A binder for the bacterial HopJ type III effector protein faced a surface of mixed chemistry. At the site considered here, helices and an adjoining loop presented acidic and basic side chains among nonpolar ones. Covering a charged group strips away its water, so the problem was to gain enough from contact to pay that cost.

The target sequence was: MQALKDGKADFEDTMAVISENYSFTPCSFRNGSGDLMVSNAVGQNEGSLKIFSFAHLNRLDKELTLQCFGRFYQDVLDTPDAKNHKNIRSFMISGWDGIKFSSRALQLK

The starting binder was a nanobody (VHH): EVQLVESGGGLVQTGDSLRLSCAASGSTSGITLTAWFRQAPGKQRELVARVTSDGSIKYADFAKVRFTISRDTAKQTVYLQMSSLRPEDTAVYYCAVVRRGRFYWGQGTQVTVSS

Structure prediction before any mutation:
Amino acid sequence: MQALKDGKADFEDTMAVISENYSFTPCSFRNGSGDLMVSNAVGQNEGSLKIFSFAHLNRLDKELTLQCFGRFYQDVLDTPDAKNHKNIRSFMISGWDGIKFSSRALQLK
Amino acid sequence: EVQLVESGGGLVQTGDSLRLSCAASGSTSGITLTAWFRQAPGKQRELVARVTSDGSIKYADFAKVRFTISRDTAKQTVYLQMSSLRPEDTAVYYCAVVRRGRFYWGQGTQVTVSS
């Protein structure tokens, strides 16, 4: 958790914290609005689902949530013209206002 | 809205130095990242250097030794000091910021390095 606050955690560190503390049930979710909206079907983008669910339950703000993506967030910052990592790129713009879950993905153990 | 204006580009010879400047004006609160990117003909824009609001700096591999990013927060200005310039550094250099999740760009300044 301290490494997450310092921006030094990588994606696998975030996944380990989530898997250690939560059970996971896949669900769909939406991210963003308009041209930037990403619709994530059940089973798609489960890393993003886990991070957004974890951050939502723990009341992390937009920037701390983005830091949970580790190197993938850094890659997005380095490549503004790329079309990959759509959930990160959309969340940078819309933040929490654009997130809608179909159900609860994480249950505390 | 934030406005960015680059200056300091030009035609130089291999081995020369240049200092690029980027002045920011308008709504500058909420900037989380300030950066220099460059775009050579036929290529996508690539990172040169960036600084985050906490002061952390990252350089692209080609820039680590020869280029230095710095900022003067009192003047709302970011600089790119370029030394030992090579023809491969020829590009349009763009200043960028991320403000509230969105990228804002200057118009670019041409740097041309002749042999």

Nothing was measured in the laboratory; all structures and binding effects were model predictions. Residues are numbered sequentially along each chain, without an antibody scheme. A script made each mutant from the best design so far, called the reference.

In the starting model, the binder's framework supplied much of the interface. Its Phe37 and Trp105 rested against target Pro80, its Leu47 lay against target Asp78, and its Arg45 formed a salt bridge with target Asp81. Among the three variable loops, CDR1 placed Leu33 on target Leu77. CDR2 paired Arg50 and Lys58 with target Asp78, while CDR3 set Arg102 against target Ile93 and Phe103 against target Leu77 and Pro80.

The first mutant changed Arg100 to Gly in CDR3, where the arginine had only grazed target Lys62 and Met92. Computed binding went up, and this mutant became the reference. The glycine brushed the same residues and target Ile93, so the contacts explained little. Removing a bulky positive group near a target lysine may have helped, as may glycine's ability to adopt backbone angles that strain other residues.

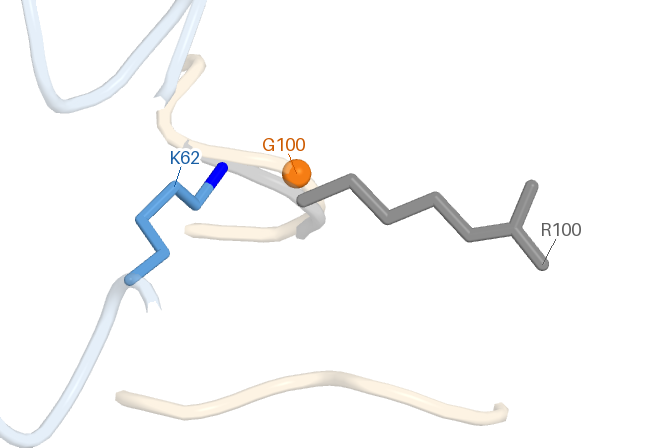
Arg100 to Gly beside target Lys62, with the old side chain in gray, the new one in orange and the target in blue. These views use one predicted model apiece and draw its polar contacts as dashes; the discussion ignores those that don't recur across predictions.

The next mutant combined Gly100 to Ala, Gly101 to His and Arg102 to His. Both glycines had been in light contact with target Lys62, Met92 and Ile93, and the arginine had leaned on Ile93. The calculation strongly disfavored the combination. No reliable placement on the target emerged, which left no new contacts to interpret. Side chains in place of two consecutive glycines could have crowded or stiffened the loop, but no single change could be blamed.

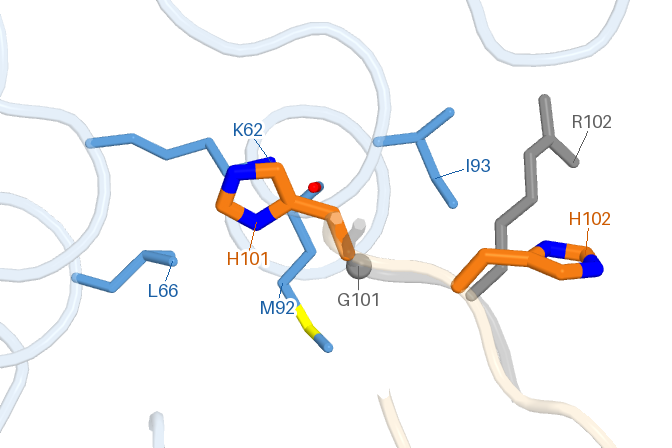
Gly101 to His and Arg102 to His, with target Lys62, Leu66, Met92 and Ile93.

Thr32 to Ser in CDR1 was then tried with Arg102 to Asp and Phe103 to Tyr. The threonine had lacked a steady partner, the arginine had lain against target Ile93, and the phenylalanine had covered target Leu77 and Pro80. Together these changes were predicted to boost binding, and all three joined Gly100 in the new reference.

Binder Ser32 now hydrogen-bonded to target Glu63, and binder Asp102 formed a salt bridge with target Lys62. Binder Tyr103 stayed against target Leu77 and added a hydrogen bond to its backbone, while framework Arg45 gained contact with target Pro80. Better pairing of polar groups probably accounted for the gain, although this mutant alone could not divide the credit.

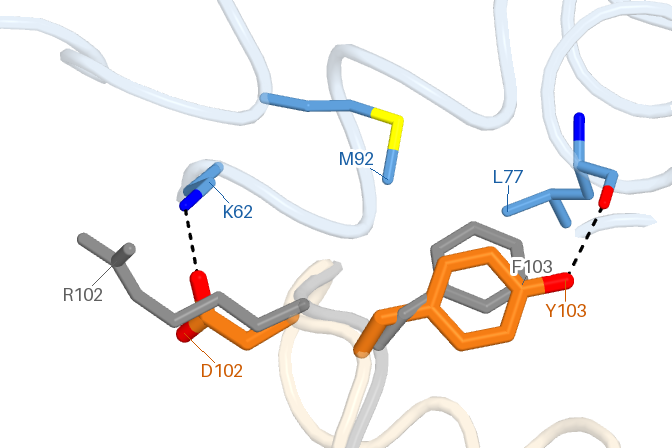
Phe103 to Tyr and Arg102 to Asp, with target Lys62, Leu77 and Met92.

Another mutant carried Gly100 to Ser, Asp102 to Asn and Tyr103 to Phe. In the reference, the glycine skimmed target Lys62 and Glu63, the aspartate paired with Lys62, and the tyrosine bonded to the backbone of target Leu77. Computed binding fell sharply, and the model could not settle on a bound arrangement. Asparagine and phenylalanine roughly preserved shape while removing a charge and a hydroxyl, so lost polar interactions were a plausible cause, though the serine may also have contributed.

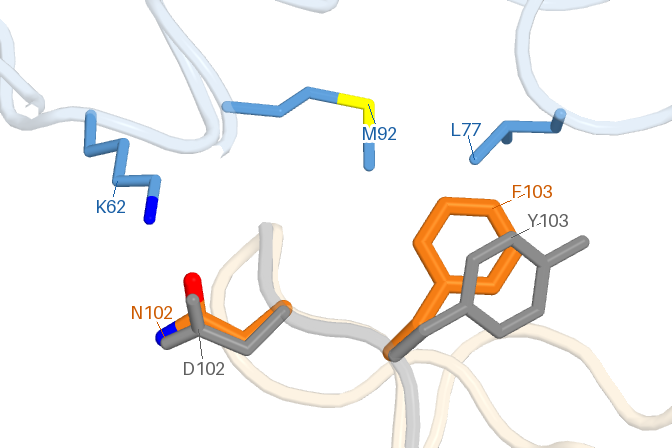
Tyr103 to Phe and Asp102 to Asn, near target Lys62, Leu77 and Met92.

Gly101 to Met was made on its own. This glycine sat in slight contact with target Lys62, Glu63, Leu66, Tyr73 and Met92. The change was expected to reduce affinity greatly, and it yielded no trustworthy complex. A glycine surrounded by faint contacts can look like a cavity waiting to be filled. Here it more likely marked a place where the loop passed too close for a long side chain, or needed an unusual backbone shape.

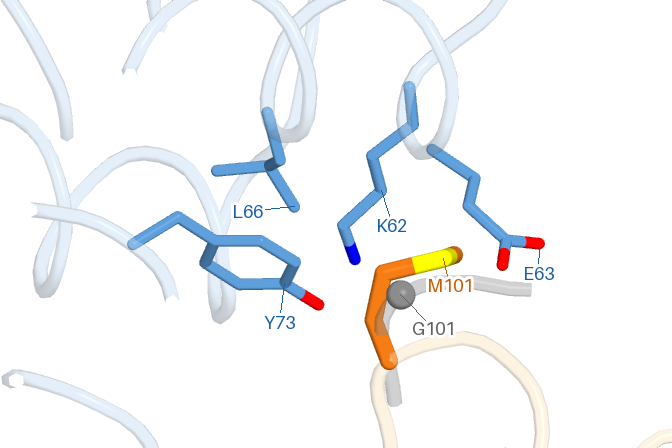
Gly101 to Met among target Lys62, Glu63, Leu66 and Tyr73.

Changes in all three loops came next: Leu33 to Ser, Arg50 to Ile and Asp102 to Thr. The leucine had lightly touched target Gln74 and Leu77. The arginine had hydrogen-bonded to Gln74 and formed a salt bridge with target Asp78, and the aspartate had paired with target Lys62. This mutant was heavily disfavored by the calculation, and its position on the target was uncertain. Neither isoleucine nor threonine could replace a charge pair, which offered a likely explanation.

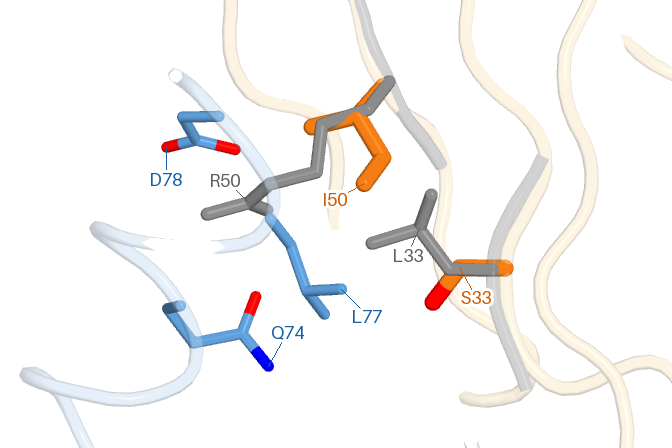
Arg50 to Ile and Leu33 to Ser, with target Gln74, Leu77 and Asp78.

The following mutant joined Gly100 to Phe, Gly101 to Ala and Tyr103 to Asp. The glycines had lain loosely along the target surface around Lys62 and Glu63, while the tyrosine had engaged target Leu77. The set was predicted to diminish binding severely. With no dependable structure, the cause could only be inferred: bulk had entered a possibly tight turn, and a short carboxylate had replaced a ring beside a nonpolar side chain.

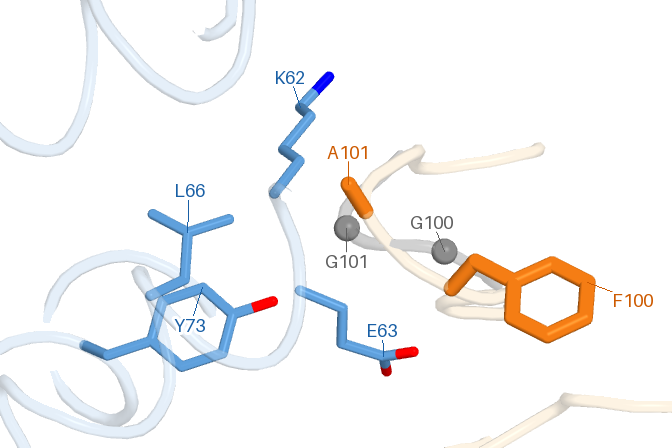
Gly101 to Ala and Gly100 to Phe, with target Lys62, Glu63, Leu66 and Tyr73.

In CDR1, Gly30 to Arg altered a residue that just reached target Glu63. Computed binding stayed about the same, and the reference was kept. The arginine found no lasting contact with the target. It probably remained in solvent, a reminder that placing opposite charges near each other does not ensure a salt bridge.

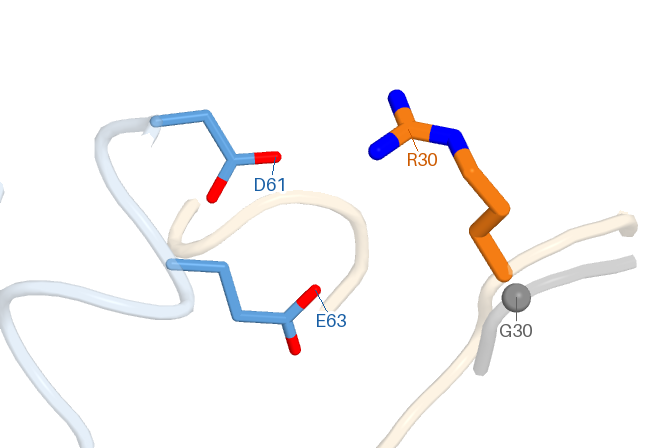
Gly30 to Arg, with target Asp61 and Glu63.

Asp102 to Trp replaced the binder's salt-bridge partner for target Lys62 with a large aromatic residue. Computed binding went down steeply. The tryptophan lay against target Ile93, and binder Val98 gained contact with target Leu77. New hydrogen bonds linked the backbone of binder Gly100 to target Lys62, and binder Tyr103 to the backbone of target Val76.

Against these gains, the salt bridge disappeared, framework Gln44 lost its packing and hydrogen bond with target Asp81, and framework Arg45 no longer rested on target Pro80. The binder appeared to have shifted, trading a charge pair and framework contacts for less valuable ones.

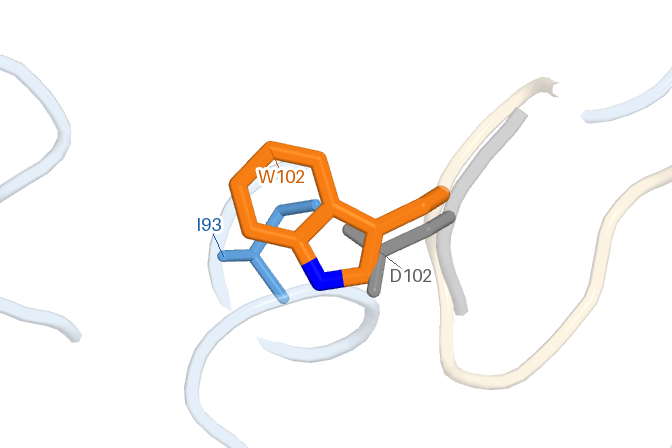
Asp102 to Trp beside target Ile93.

Gly101 to Lys put a flexible, positive side chain where the glycine had grazed target Lys62, Glu63, Leu66, Tyr73 and Met92. A large reduction in affinity was expected, and no convincing bound structure was found. Repulsion from target Lys62 was possible, but neutral methionine had also fared badly. Limited space or a need for glycine's backbone freedom fitted both results better.

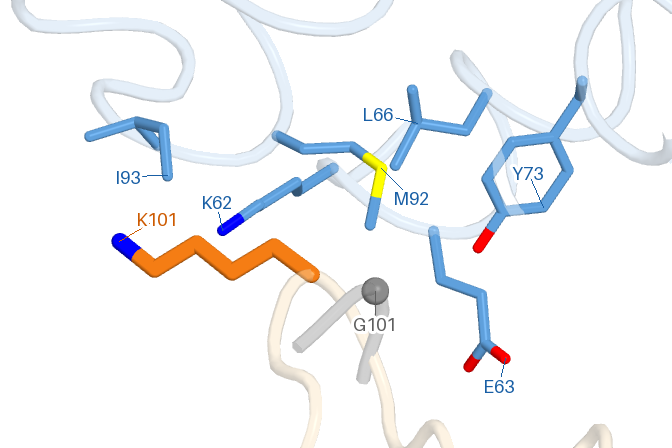
Gly101 to Lys among target Lys62, Glu63, Leu66, Tyr73, Met92 and Ile93.

Tyr103 to Phe was next made alone, removing only the hydroxyl from a residue that lay against target Leu77 and hydrogen-bonded to its backbone. The calculation strongly disfavored it and could no longer place the binder reliably. This pointed to the hydrogen bond as an important anchor. Phenylalanine had occupied this position in the starting interface, however, so the need for the hydroxyl probably depended on the neighboring changes.

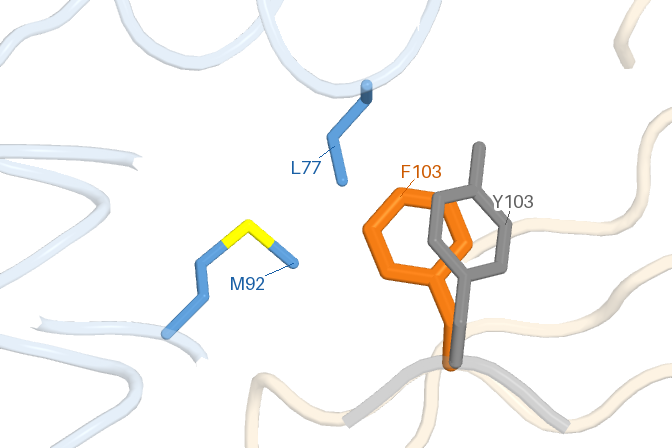
Tyr103 to Phe, with target Leu77 and Met92.

Gly100 to Arg, Gly101 to Trp and Tyr103 to Val were then combined. They replaced the two glycines bordering target Lys62 and Glu63, along with the ring on target Leu77. Binding was predicted to diminish greatly, and the bound geometry was unresolved. The result agreed with the single changes at binder positions 101 and 103, and disruption at either might have been enough.

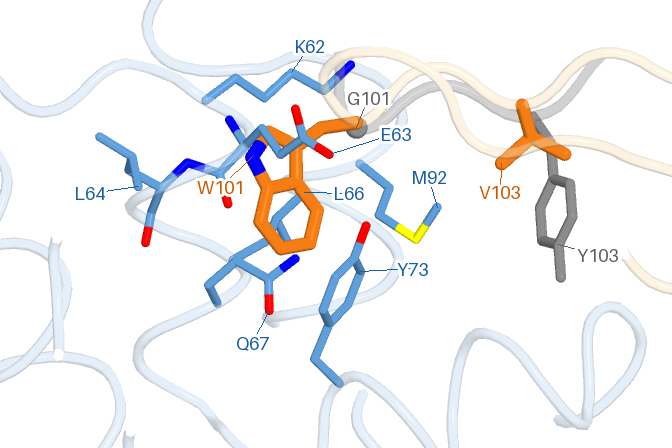
Gly101 to Trp and Tyr103 to Val, with target residues including Lys62, Glu63, Leu66, Tyr73 and Met92.

Ser32 to Thr, Gly100 to Arg and Tyr103 to Phe restored three starting residues. The serine had bonded to target Glu63, the glycine had brushed target Lys62 and Glu63, and the tyrosine had held target Leu77. Computed binding dropped far below that of the reference, with no credible docking. This mutant differed from the starting design only by Asp102, which suggested that the aspartate could not secure the interface without support from the other changes.

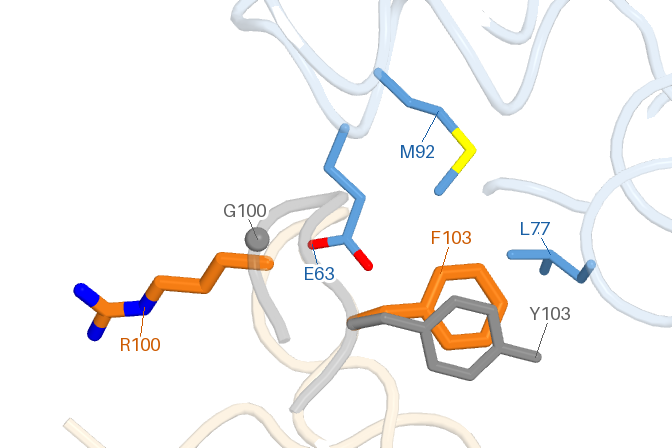
Tyr103 to Phe and Gly100 to Arg, with target Glu63, Leu77 and Met92.

A further mutant carried Arg50 to Glu, Gly100 to Trp and Tyr103 to Val. The arginine had engaged target Gln74 and Asp78, the glycine had skirted target Lys62 and Glu63, and the tyrosine had bonded to target Leu77. These changes were expected to reduce affinity substantially, and the model gave no clear placement. A glutamate facing target Asp78 could have turned attraction into repulsion, though that effect was inseparable from the two CDR3 changes.

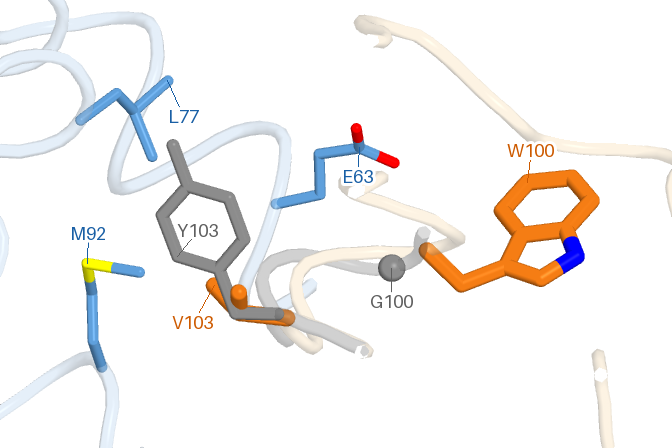
Gly100 to Trp and Tyr103 to Val, with target Glu63, Leu77 and Met92.

Gly30 to Ser was tried alongside Arg50 to Leu and Tyr103 to Asn. The old residues had, respectively, grazed target Glu63, bonded to target Gln74 and Asp78, and held target Leu77. The calculation disfavored this mutant by a wide margin and left its contacts undefined. Since binder position 30 had tolerated arginine, the lost charge at 50 and the lost tyrosine at 103 were the likelier causes.

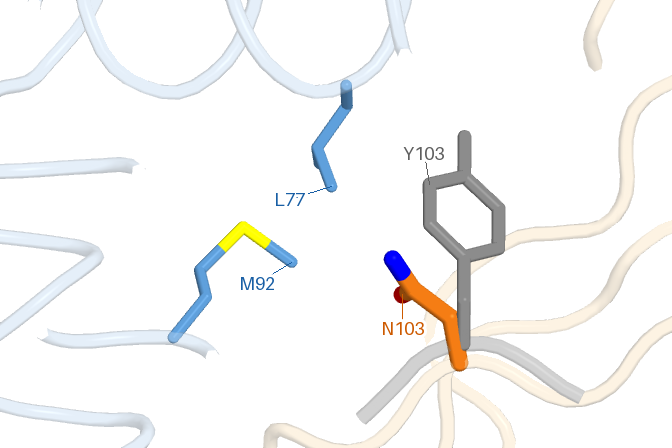
Tyr103 to Asn, with target Leu77 and Met92.

Tyr103 to Trp exchanged the ring that lay on target Leu77, and bonded to its backbone, for a larger one. The change was predicted to diminish binding markedly, and no well-defined complex resulted. Tryptophan is aromatic and can donate a hydrogen bond, but its donor sits in a different place. Together with the phenylalanine result, this suggested that the site suited tyrosine's particular combination of ring size and hydroxyl position.

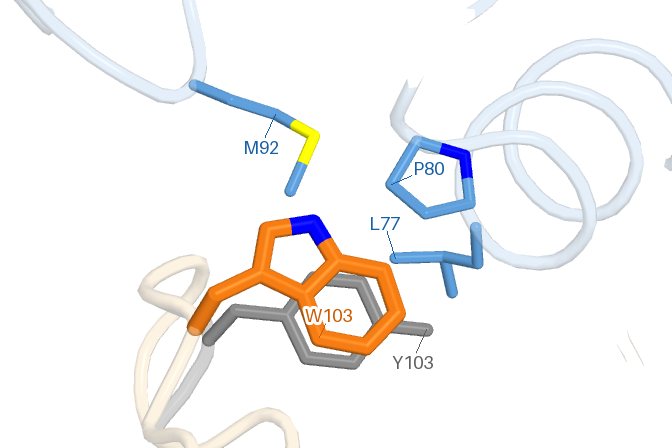
Tyr103 to Trp, with target Leu77, Pro80 and Met92.

The best design overall was the third mutant, carrying Thr32 to Ser, Arg100 to Gly, Arg102 to Asp and Phe103 to Tyr. The calculation favored it strongly over the start, and its interface was predicted with confidence.

Its sequence was: EVQLVESGGGLVQTGDSLRLSCAASGSTSGISLTAWFRQAPGKQRELVARVTSDGSIKYADFAKVRFTISRDTAKQTVYLQMSSLRPEDTAVYYCAVVRGGDYYWGQGTQVTVSS

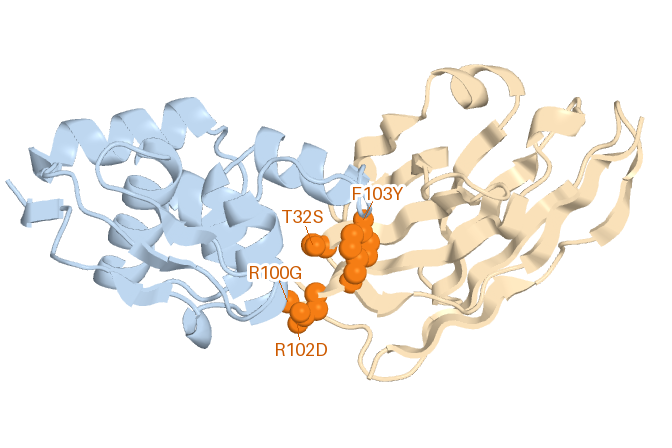
The final complex, with the target in pale blue, the binder in pale orange and the side chains that differ from the start as orange spheres.

The predictions favored a binder whose framework Phe37, Leu47 and Trp105 supplied nonpolar surface around target Asp78 and Pro80, with binder Gln44 and Arg45 engaging target Asp81. Positive side chains at binder positions 50 and 58 met target Asp78. These roles rested mainly on modelled contacts, since only Arg50 was changed, and never alone.

In CDR3, the clearest preferences were glycine at 101, aspartate at 102 facing target Lys62, and tyrosine at 103 against target Leu77. Glycine was also favored over arginine at 100. In CDR1, Ser32 offered a small hydrogen-bonding partner for target Glu63, although its contribution was never isolated, and arginine at 30 added nothing. The predictions argued against adding bulk at binder positions 100 to 102, giving up the charge pairs, or substituting even a similar aromatic residue for Tyr103.